The starting design is a nanobody that lays its CDR3 across the loops of a GAF domain-containing protein from Alphaproteobacteria, with CDR1, CDR2 and several framework residues touching alongside. All structures and outcomes here come from computation, not measurement.

Target: MTPFETCLAALRQPGPPQALFEVVDRALAETVGHKLFTLLYVAPSGKRVKRIYTNMPKEYPVGGYKEITDSPWHQRVIQGRQAWVGHDAKDIAWAFFDHELIVSLGCESAVNVPVIYAGRVLGTLNLLDAAGHYRDSDVTEIEPFAALLIGPFLDAIAADPGHGA

Starting nanobody: QVQLQESGGGLVQPGGSLRLSCAASGFTFDDDMMSWVRQAPGEGREWVSSIMADSDKTWYADSVKGRFTIARDNVKNTLYLLMDSLKSDDTAVYYCAKGDLGEPGAGPEYWGQGTQVTVSS

Predicted complex (target, then binder):
């Protein structure tokens, strides 16, 4: 089975979405590679994001909200519905507030792919690795995996305490 | 309800020292990474330093490395920033922040009220 086919099989299994996230994590590690992998959804207010998966839970635990800032990154990825590729540590510093911590983990390039349904950005799928690891063409490889996350992201948003407020 | 209360700011001459404190409540302090962030007048926020929940690792912005020391006391639920060799460029409001900061286009949800540090000759 291809890494994507393995994710399709996992999608059909009963249980919490954590199992699917772990399979997607491994599949993307095999397909494009990453040191840090996270999934975040955009809370119903549109003003906060919440991490629901991480492969580095000590440094970047799940839970808690982060406040969205009006930044060029947010304008491109969330408002503009476009993936972003950072190629080196300078790009990481442009996008990430704590870029020196990220660089200390060996992460000097990144791909942020929006999870999109019906024109709405539900959240992001985020991969980070060494400098020069990611190219713009990697977005095409990653986007099918982001589509698998639409269901779990819709469920997380619906379960968010701010839903329907 | 998460509460963060900074103290210890003040006026100091260049080359001087200060110790900032942040009293934390409303969450399990020893489960969270903690950070110091500063904002100079008319400028954006600048990350200063972070410390892991167990103090295993600390990180510093290049602008403060070697001069500032972050520390925490998980018994007293208090975060510290020890600032030495202060420069005029360190003049800012210093904020204590709960949690990691590793999201592009986003910042911490919980901040203290801030404490003013002024370095002037």
């Amino acid at each position: 089975m291809t890494p994507f086919e393995t994710c399709l099989a996992a999608l059909r299994q009963p249980g919490p979405p954590q199992a699917l996230f772990e399979v997607v994590d491994r599949a993307l590690a095999e397909t494009v590679g990453h040191k840090l992998f996270t999934l975040l959804y955009v809370a119903p207010s549109g003003k906060r994001v919440k991490r629901i998966y991480t492969n580095m839970p000590k440094e970047y635990p799940v839970g808690g909200y982060k406040e969205i800032t009006d930044s060029p990154w947010h304008q491109r990825v969330i408002q503009g519905r476009q993936a972003w590729v950072g190629h080196d540590a300078k790009d990481i510093a442009w996008a990430f507030f704590d870029h020196e911590l990220i660089v200390s983990l060996g992460c000097e390039s990144a791909v942020n792919v929006p999870v999109i349904y019906a024109g709405r950005v539900l959240g992001t799928l985020n991969l980070l690795d060494a400098a020069g690891h990611y190219r713009d063409s990697d977005v095409t490889e990653i986007e099918p995996f982001a589509a698998l996350l639409i269901g779990p992201f819709l469920d997380a948003i619906a379960a968010d305490p701010g839903h329907g407020a | 309800q998460v509460q963060l209360q900074e103290s210890g700011g003040g006026l100091v001459q260049p080359g001087g020292s200060l110790r900032l404190s942040c009293a934390a409540s409303g969450f399990t302090f020893d489960d969270d990474m903690m950070s110091w962030v500063r904002q100079a007048p008319g400028e954006g926020r600048e990350w200063v330093s972070s410390i892991m929940a167990d103090s295993d690792k600390t990180w510093y912005a290049d602008s403060v490395k070697g001069r500032f020391t972050i520390a925490r006391d998980n018994v007293k639920n208090t975060l510290y920033l020890l600032m030495d060799s202060l420069k005029s460029d360190d003049t800012a409001v210093y904020y204590c922040a709960k949690g990691d900061l590793g999201e592009p286009g986003a910042g911490p949800e919980y901040w203290g009220q801030g404490t003013q540090v002024t370095v002037s000759s």

Numbering is sequential along each chain, not an antibody scheme. Every substitution is in the binder, and each mutant is built on and compared with the incumbent, the best design so far.

## Mutant 1

Problem: Would G107->L bind better or worse than the starting design?

Solution: Far better, by prediction, and it becomes the incumbent. This CDR3 position keeps its backbone hydrogen bond to target E67, while leucine reaches target T69 and F97, probably burying surface that glycine leaves open.

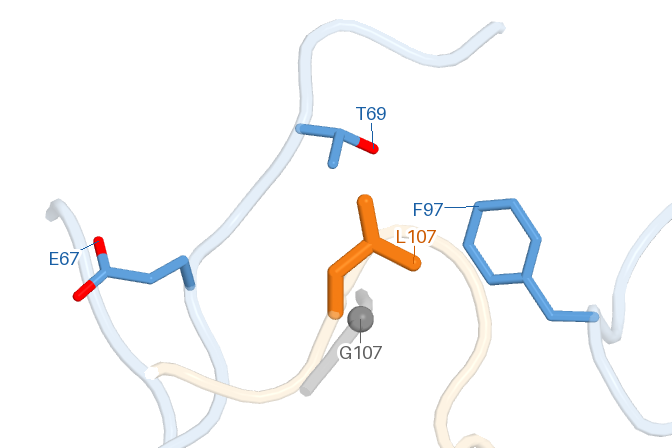
G107->L, with the old residue gray, the new one orange, and target E67, T69 and F97 blue. Here and below, any dashes link polar atoms that lie close in one sampled model; a bond that most other predictions lack is treated as absent in the text.

## Mutant 2

Problem: True or false: K57->R binds less tightly than the incumbent.

Solution: True, predicted binding is weaker. Either CDR2 side chain forms a salt bridge with target E59, so the contacts leave the loss unexplained.

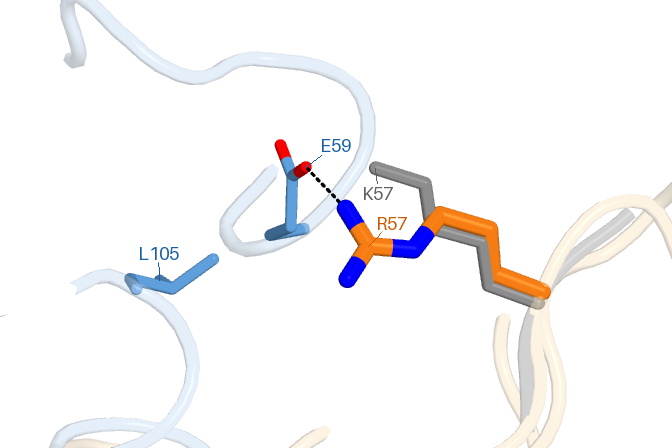
K57->R beside target E59 and L105.

## Mutant 3

Problem: Can M52->E with K57->R be regarded as beneficial?

Solution: No, the pair is predicted to be inconsequential and is not kept. In CDR2, E52 still touches target K58 but brings like charge near target E59, which R57 pairs with and rests against. Gains and losses may cancel.

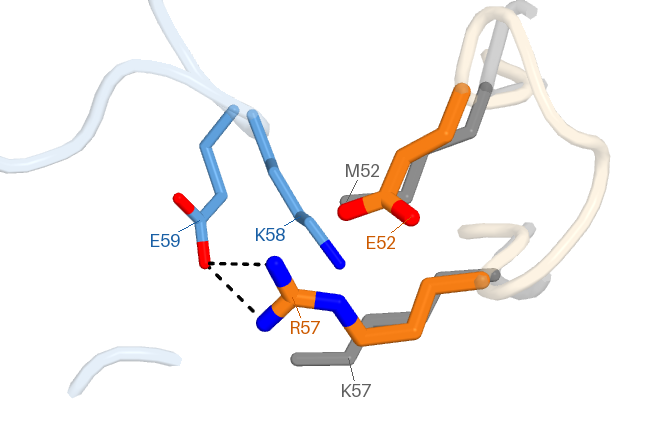
M52->E and K57->R with target K58 and E59.

## Mutant 4

Problem: Would W59->Y bind better or worse than the incumbent?

Solution: Worse, in the model. This CDR2 tryptophan touches target E59 and L101 and hydrogen-bonds to target S104. Tyrosine retains only the leucine contact, suggesting that its smaller ring cannot span the patch.

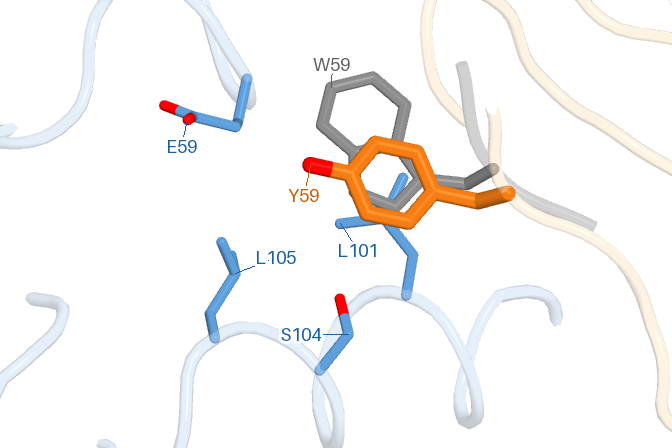
W59->Y with target E59, L101 and S104.

## Mutant 5

Problem: True or false: G105->F with L107->Q weakens binding.

Solution: True, and the predicted loss is large. In CDR3, F105 gains contacts with target S71, W73, W94 and A95, but Q107 loses target F97. Giving up that hydrophobic contact may be costly, though neither substitution is isolated.

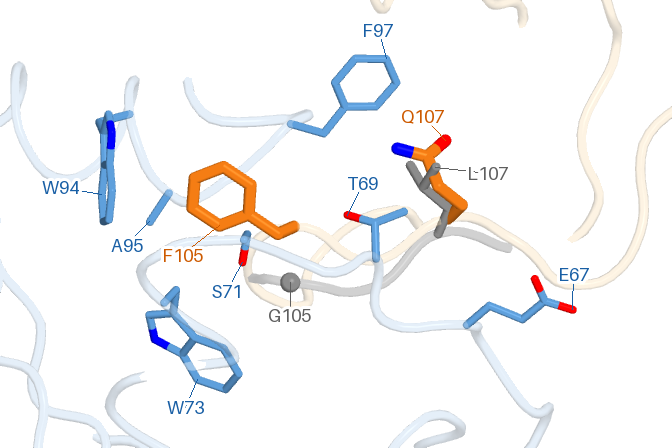
G105->F and L107->Q with target S71, W73, W94, A95 and F97.

## Mutant 6

Problem: Is G105->L beneficial for engaging the target?

Solution: No, it is predicted to be detrimental. Leucine keeps the hydrogen bonds to target T69 and adds contacts with target S71, A95 and F97, but binder P104 loses target A95. Bulk here may unsettle the neighboring loop residues.

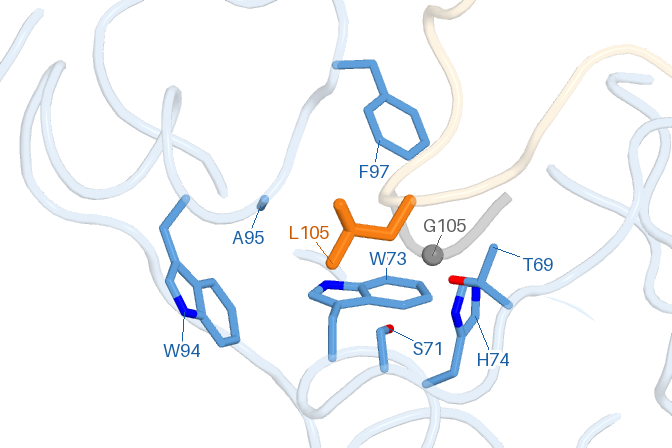
G105->L with target T69, S71, A95 and F97.

## Mutant 7

Problem: Would M33->V bind better or worse than the incumbent?

Solution: Better, by prediction, so it joins L107 in the incumbent. This CDR1 residue trades contact with target E59 for target P61, whose nonpolar ring plausibly suits a compact hydrophobic side chain.

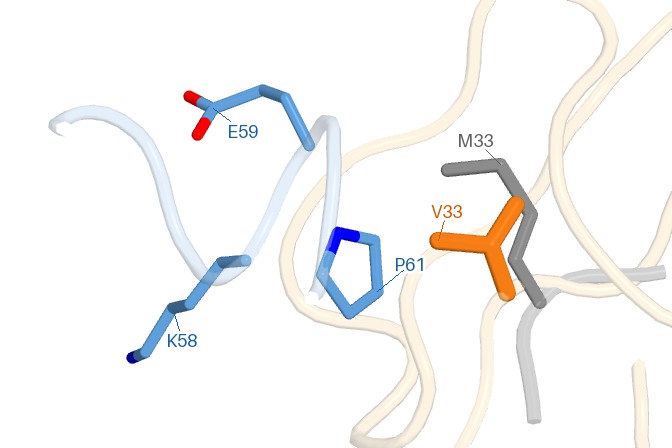
M33->V with target K58, E59 and P61.

## Mutant 8

Problem: True or false: D100->T with L101->W binds less tightly.

Solution: True, computed binding is much weaker. In CDR3, threonine replaces salt bridges to target R51 and K66 with hydrogen bonds to target E59 and K66. Tryptophan keeps target F97 and adds target D98. The lost charge is a likely cause, but the two effects are not separated.

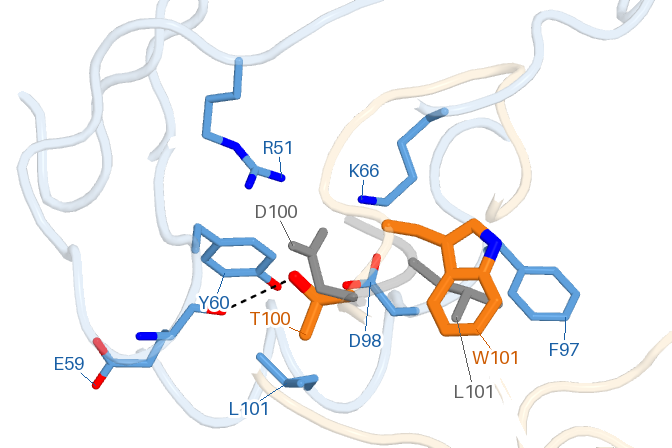
D100->T and L101->W with target R51, K66, F97 and D98.

## Mutant 9

Problem: Can D100->E with L107->F be considered helpful?

Solution: No, the prediction is strongly unfavorable. Binder E100 still bridges target R51 and K66, and binder F107 still meets target T69 and F97. These contacts do not explain the drop, though either larger side chain might fit poorly.

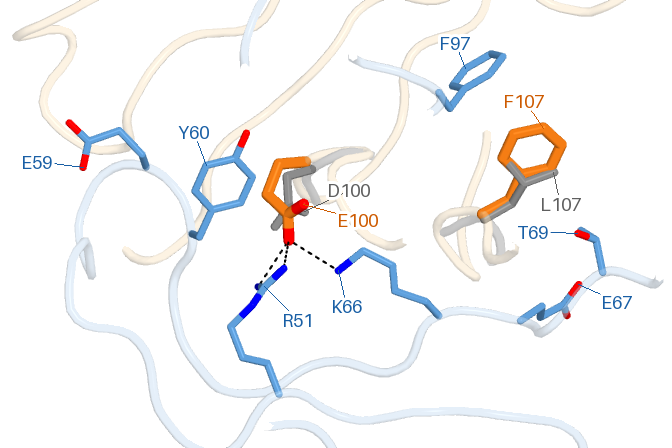
D100->E and L107->F with target R51, K66, T69 and F97.

## Mutant 10

Problem: Would L107->G with E109->D bind better or worse?

Solution: Far worse, as modelled. Glycine gives up target T69 and F97. Further along CDR3, the shorter D109 still touches target Y65 but loses its backbone hydrogen bond there and its salt bridge to target R48. Both substitutions could contribute.

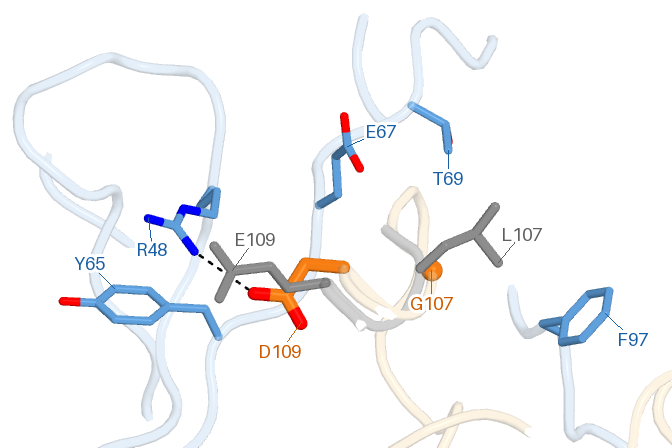
L107->G and E109->D with target R48, Y65, T69 and F97.

## Mutant 11

Problem: True or false: P104->V loosens binding.

Solution: True, predicted binding falls sharply. This CDR3 proline nestles against target W73, A95 and F96, whereas valine meets target L40 and W73. Binder G105 also loses its backbone pairing with target T69, suggesting that proline's rigid ring shapes the loop.

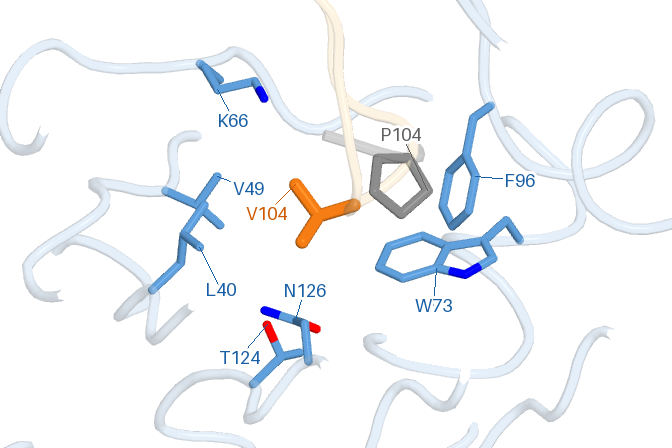
P104->V with target L40, W73 and F96.

## Mutant 12

Problem: Is L107->G beneficial on its own?

Solution: No, it is predicted to be highly detrimental. The backbone bond to target E67 survives, but the contacts with target T69 and F97 vanish. This reversal of the first mutant supports the value of the leucine side chain.

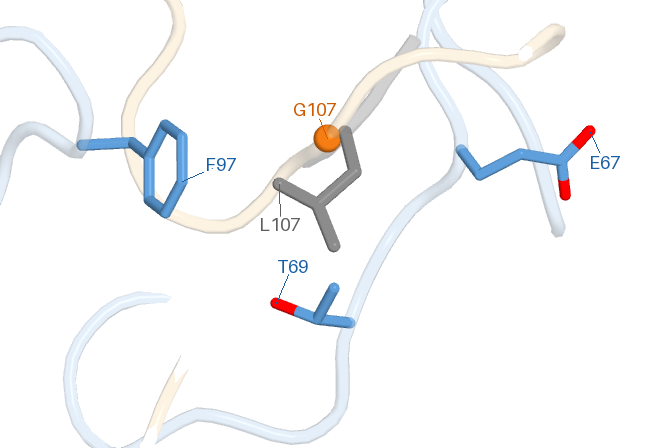
L107->G with target E67, T69 and F97.

## Mutant 13

Problem: Would D100->M bind better or worse than the incumbent?

Solution: Far worse, by computation. Methionine forfeits the salt bridges to target R51 and K66 and only grazes the surface. This basic patch appears to need a negative partner.

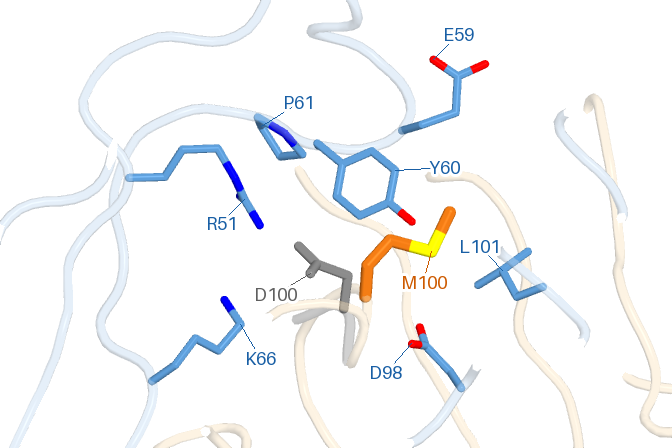
D100->M with target R51, Y60 and K66.

## Mutant 14

Problem: True or false: A106->K binds less tightly.

Solution: True, much less tightly in the model. This CDR3 alanine touches target K66, and lysine adds target V49 and I68. However, binder E109 loses its backbone bond to target Y65. Crowding, or positive charge near target K66, may be responsible.

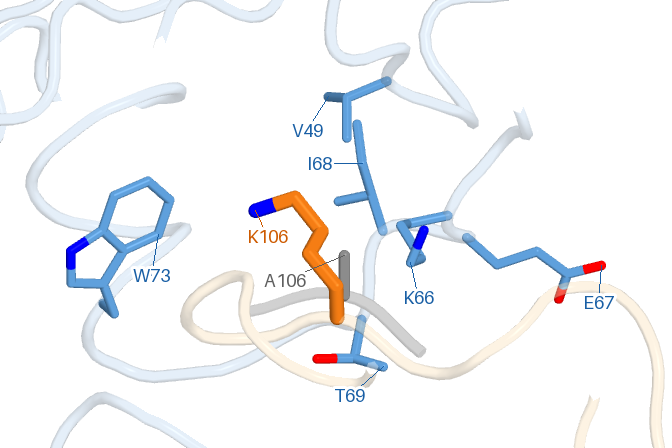
A106->K with target V49, K66 and I68.

## Mutant 15

Problem: Does V33->E help engage the target?

Solution: No, it is expected to hurt binding badly. Glutamate loses target P61 and merely brushes target K58, E59 and L101. A charged group seems a poor replacement for valine's nonpolar contact.

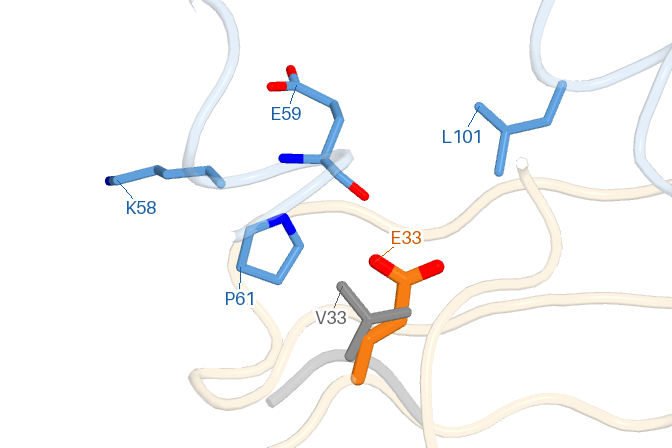
V33->E with target K58, E59, P61 and L101.

## Mutant 16

Problem: Would D100->F bind better or worse?

Solution: Far worse, by prediction. Phenylalanine maintains contact with target Y60 but cannot form the salt bridges to target R51 and K66. As with methionine, hydrophobic bulk apparently cannot stand in for charge.

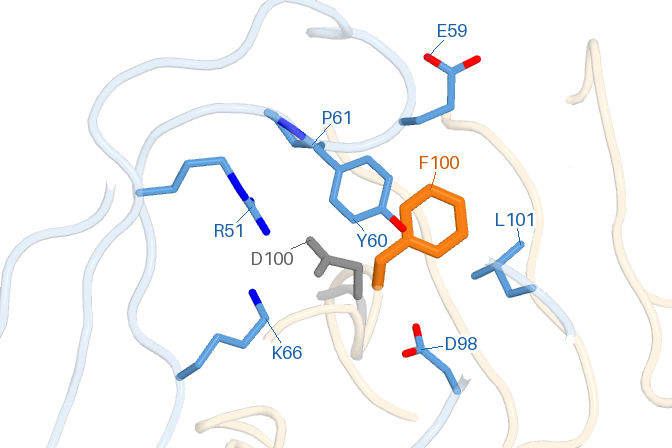
D100->F with target R51, Y60 and K66.

## Mutant 17

Problem: True or false: S50->D with M52->E binds less tightly.

Solution: False; predicted binding is tighter, and both substitutions enter the incumbent. In CDR2, D50 settles against target L101, which serine only skims, although it lies near the like charge of target D98. Binder E52 keeps target K58 and releases target E59.

Framework residues V37, R45 and W47 gain contact with target F97, but they also do so in several losing mutants. The contacts therefore offer no clear explanation, and neither substitution can take sole credit.

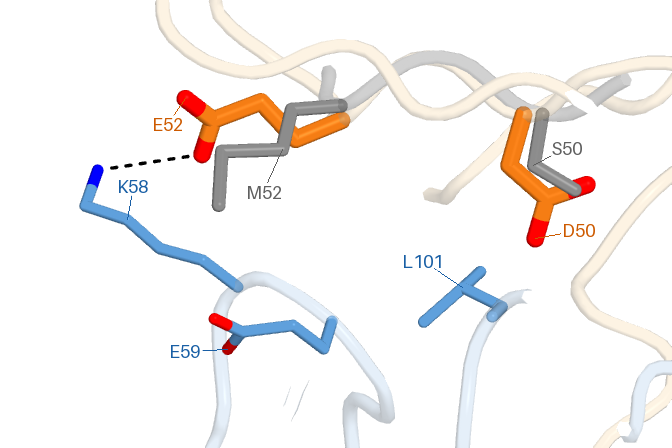
S50->D and M52->E with target K58, E59 and L101.

## The final design

The best design carries M33->V, S50->D, M52->E and G107->L. It is predicted to bind far better than the start, with a confidently modelled interface.

Final nanobody: QVQLQESGGGLVQPGGSLRLSCAASGFTFDDDVMSWVRQAPGEGREWVSDIEADSDKTWYADSVKGRFTIARDNVKNTLYLLMDSLKSDDTAVYYCAKGDLGEPGALPEYWGQGTQVTVSS

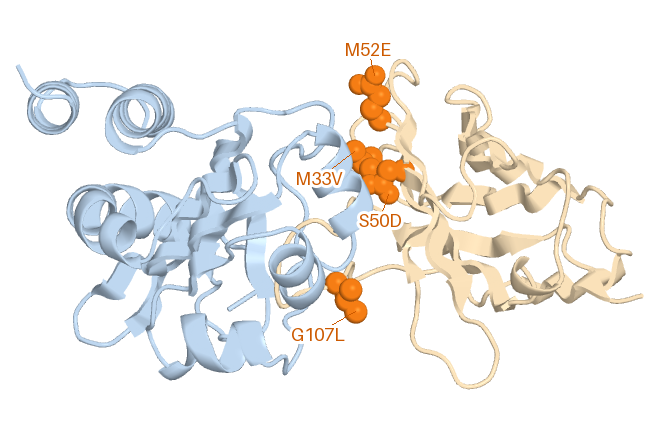
The final complex, with the target pale blue, the binder pale orange and side chains that differ from the start as orange spheres.

## What this target wants

The predictions favor a CDR3 that combines acidic side chains with closely fitted nonpolar ones. Binder D100 and E103 pair with target R51 and K66, and binder E109 with target R48. Leucine at binder position 107 covers target T69 and F97, while proline at 104 meets target W73 and F96. Between them, small residues are preferred at binder 105 and 106.

Outside CDR3, the models favor valine at binder 33 against target P61, lysine at 57 opposite target E59, and tryptophan at 59 across target E59 and L101. Acidic residues at binder 50 and 52 are supported only as a pair.

The predictions argue against removing the charge at binder 100, adding one at 33, swapping the proline at 104 for valine, or stripping the side chain from 107. They also disfavor bulk at 105 and 106, where larger residues touch more of the target yet give weaker predicted binding.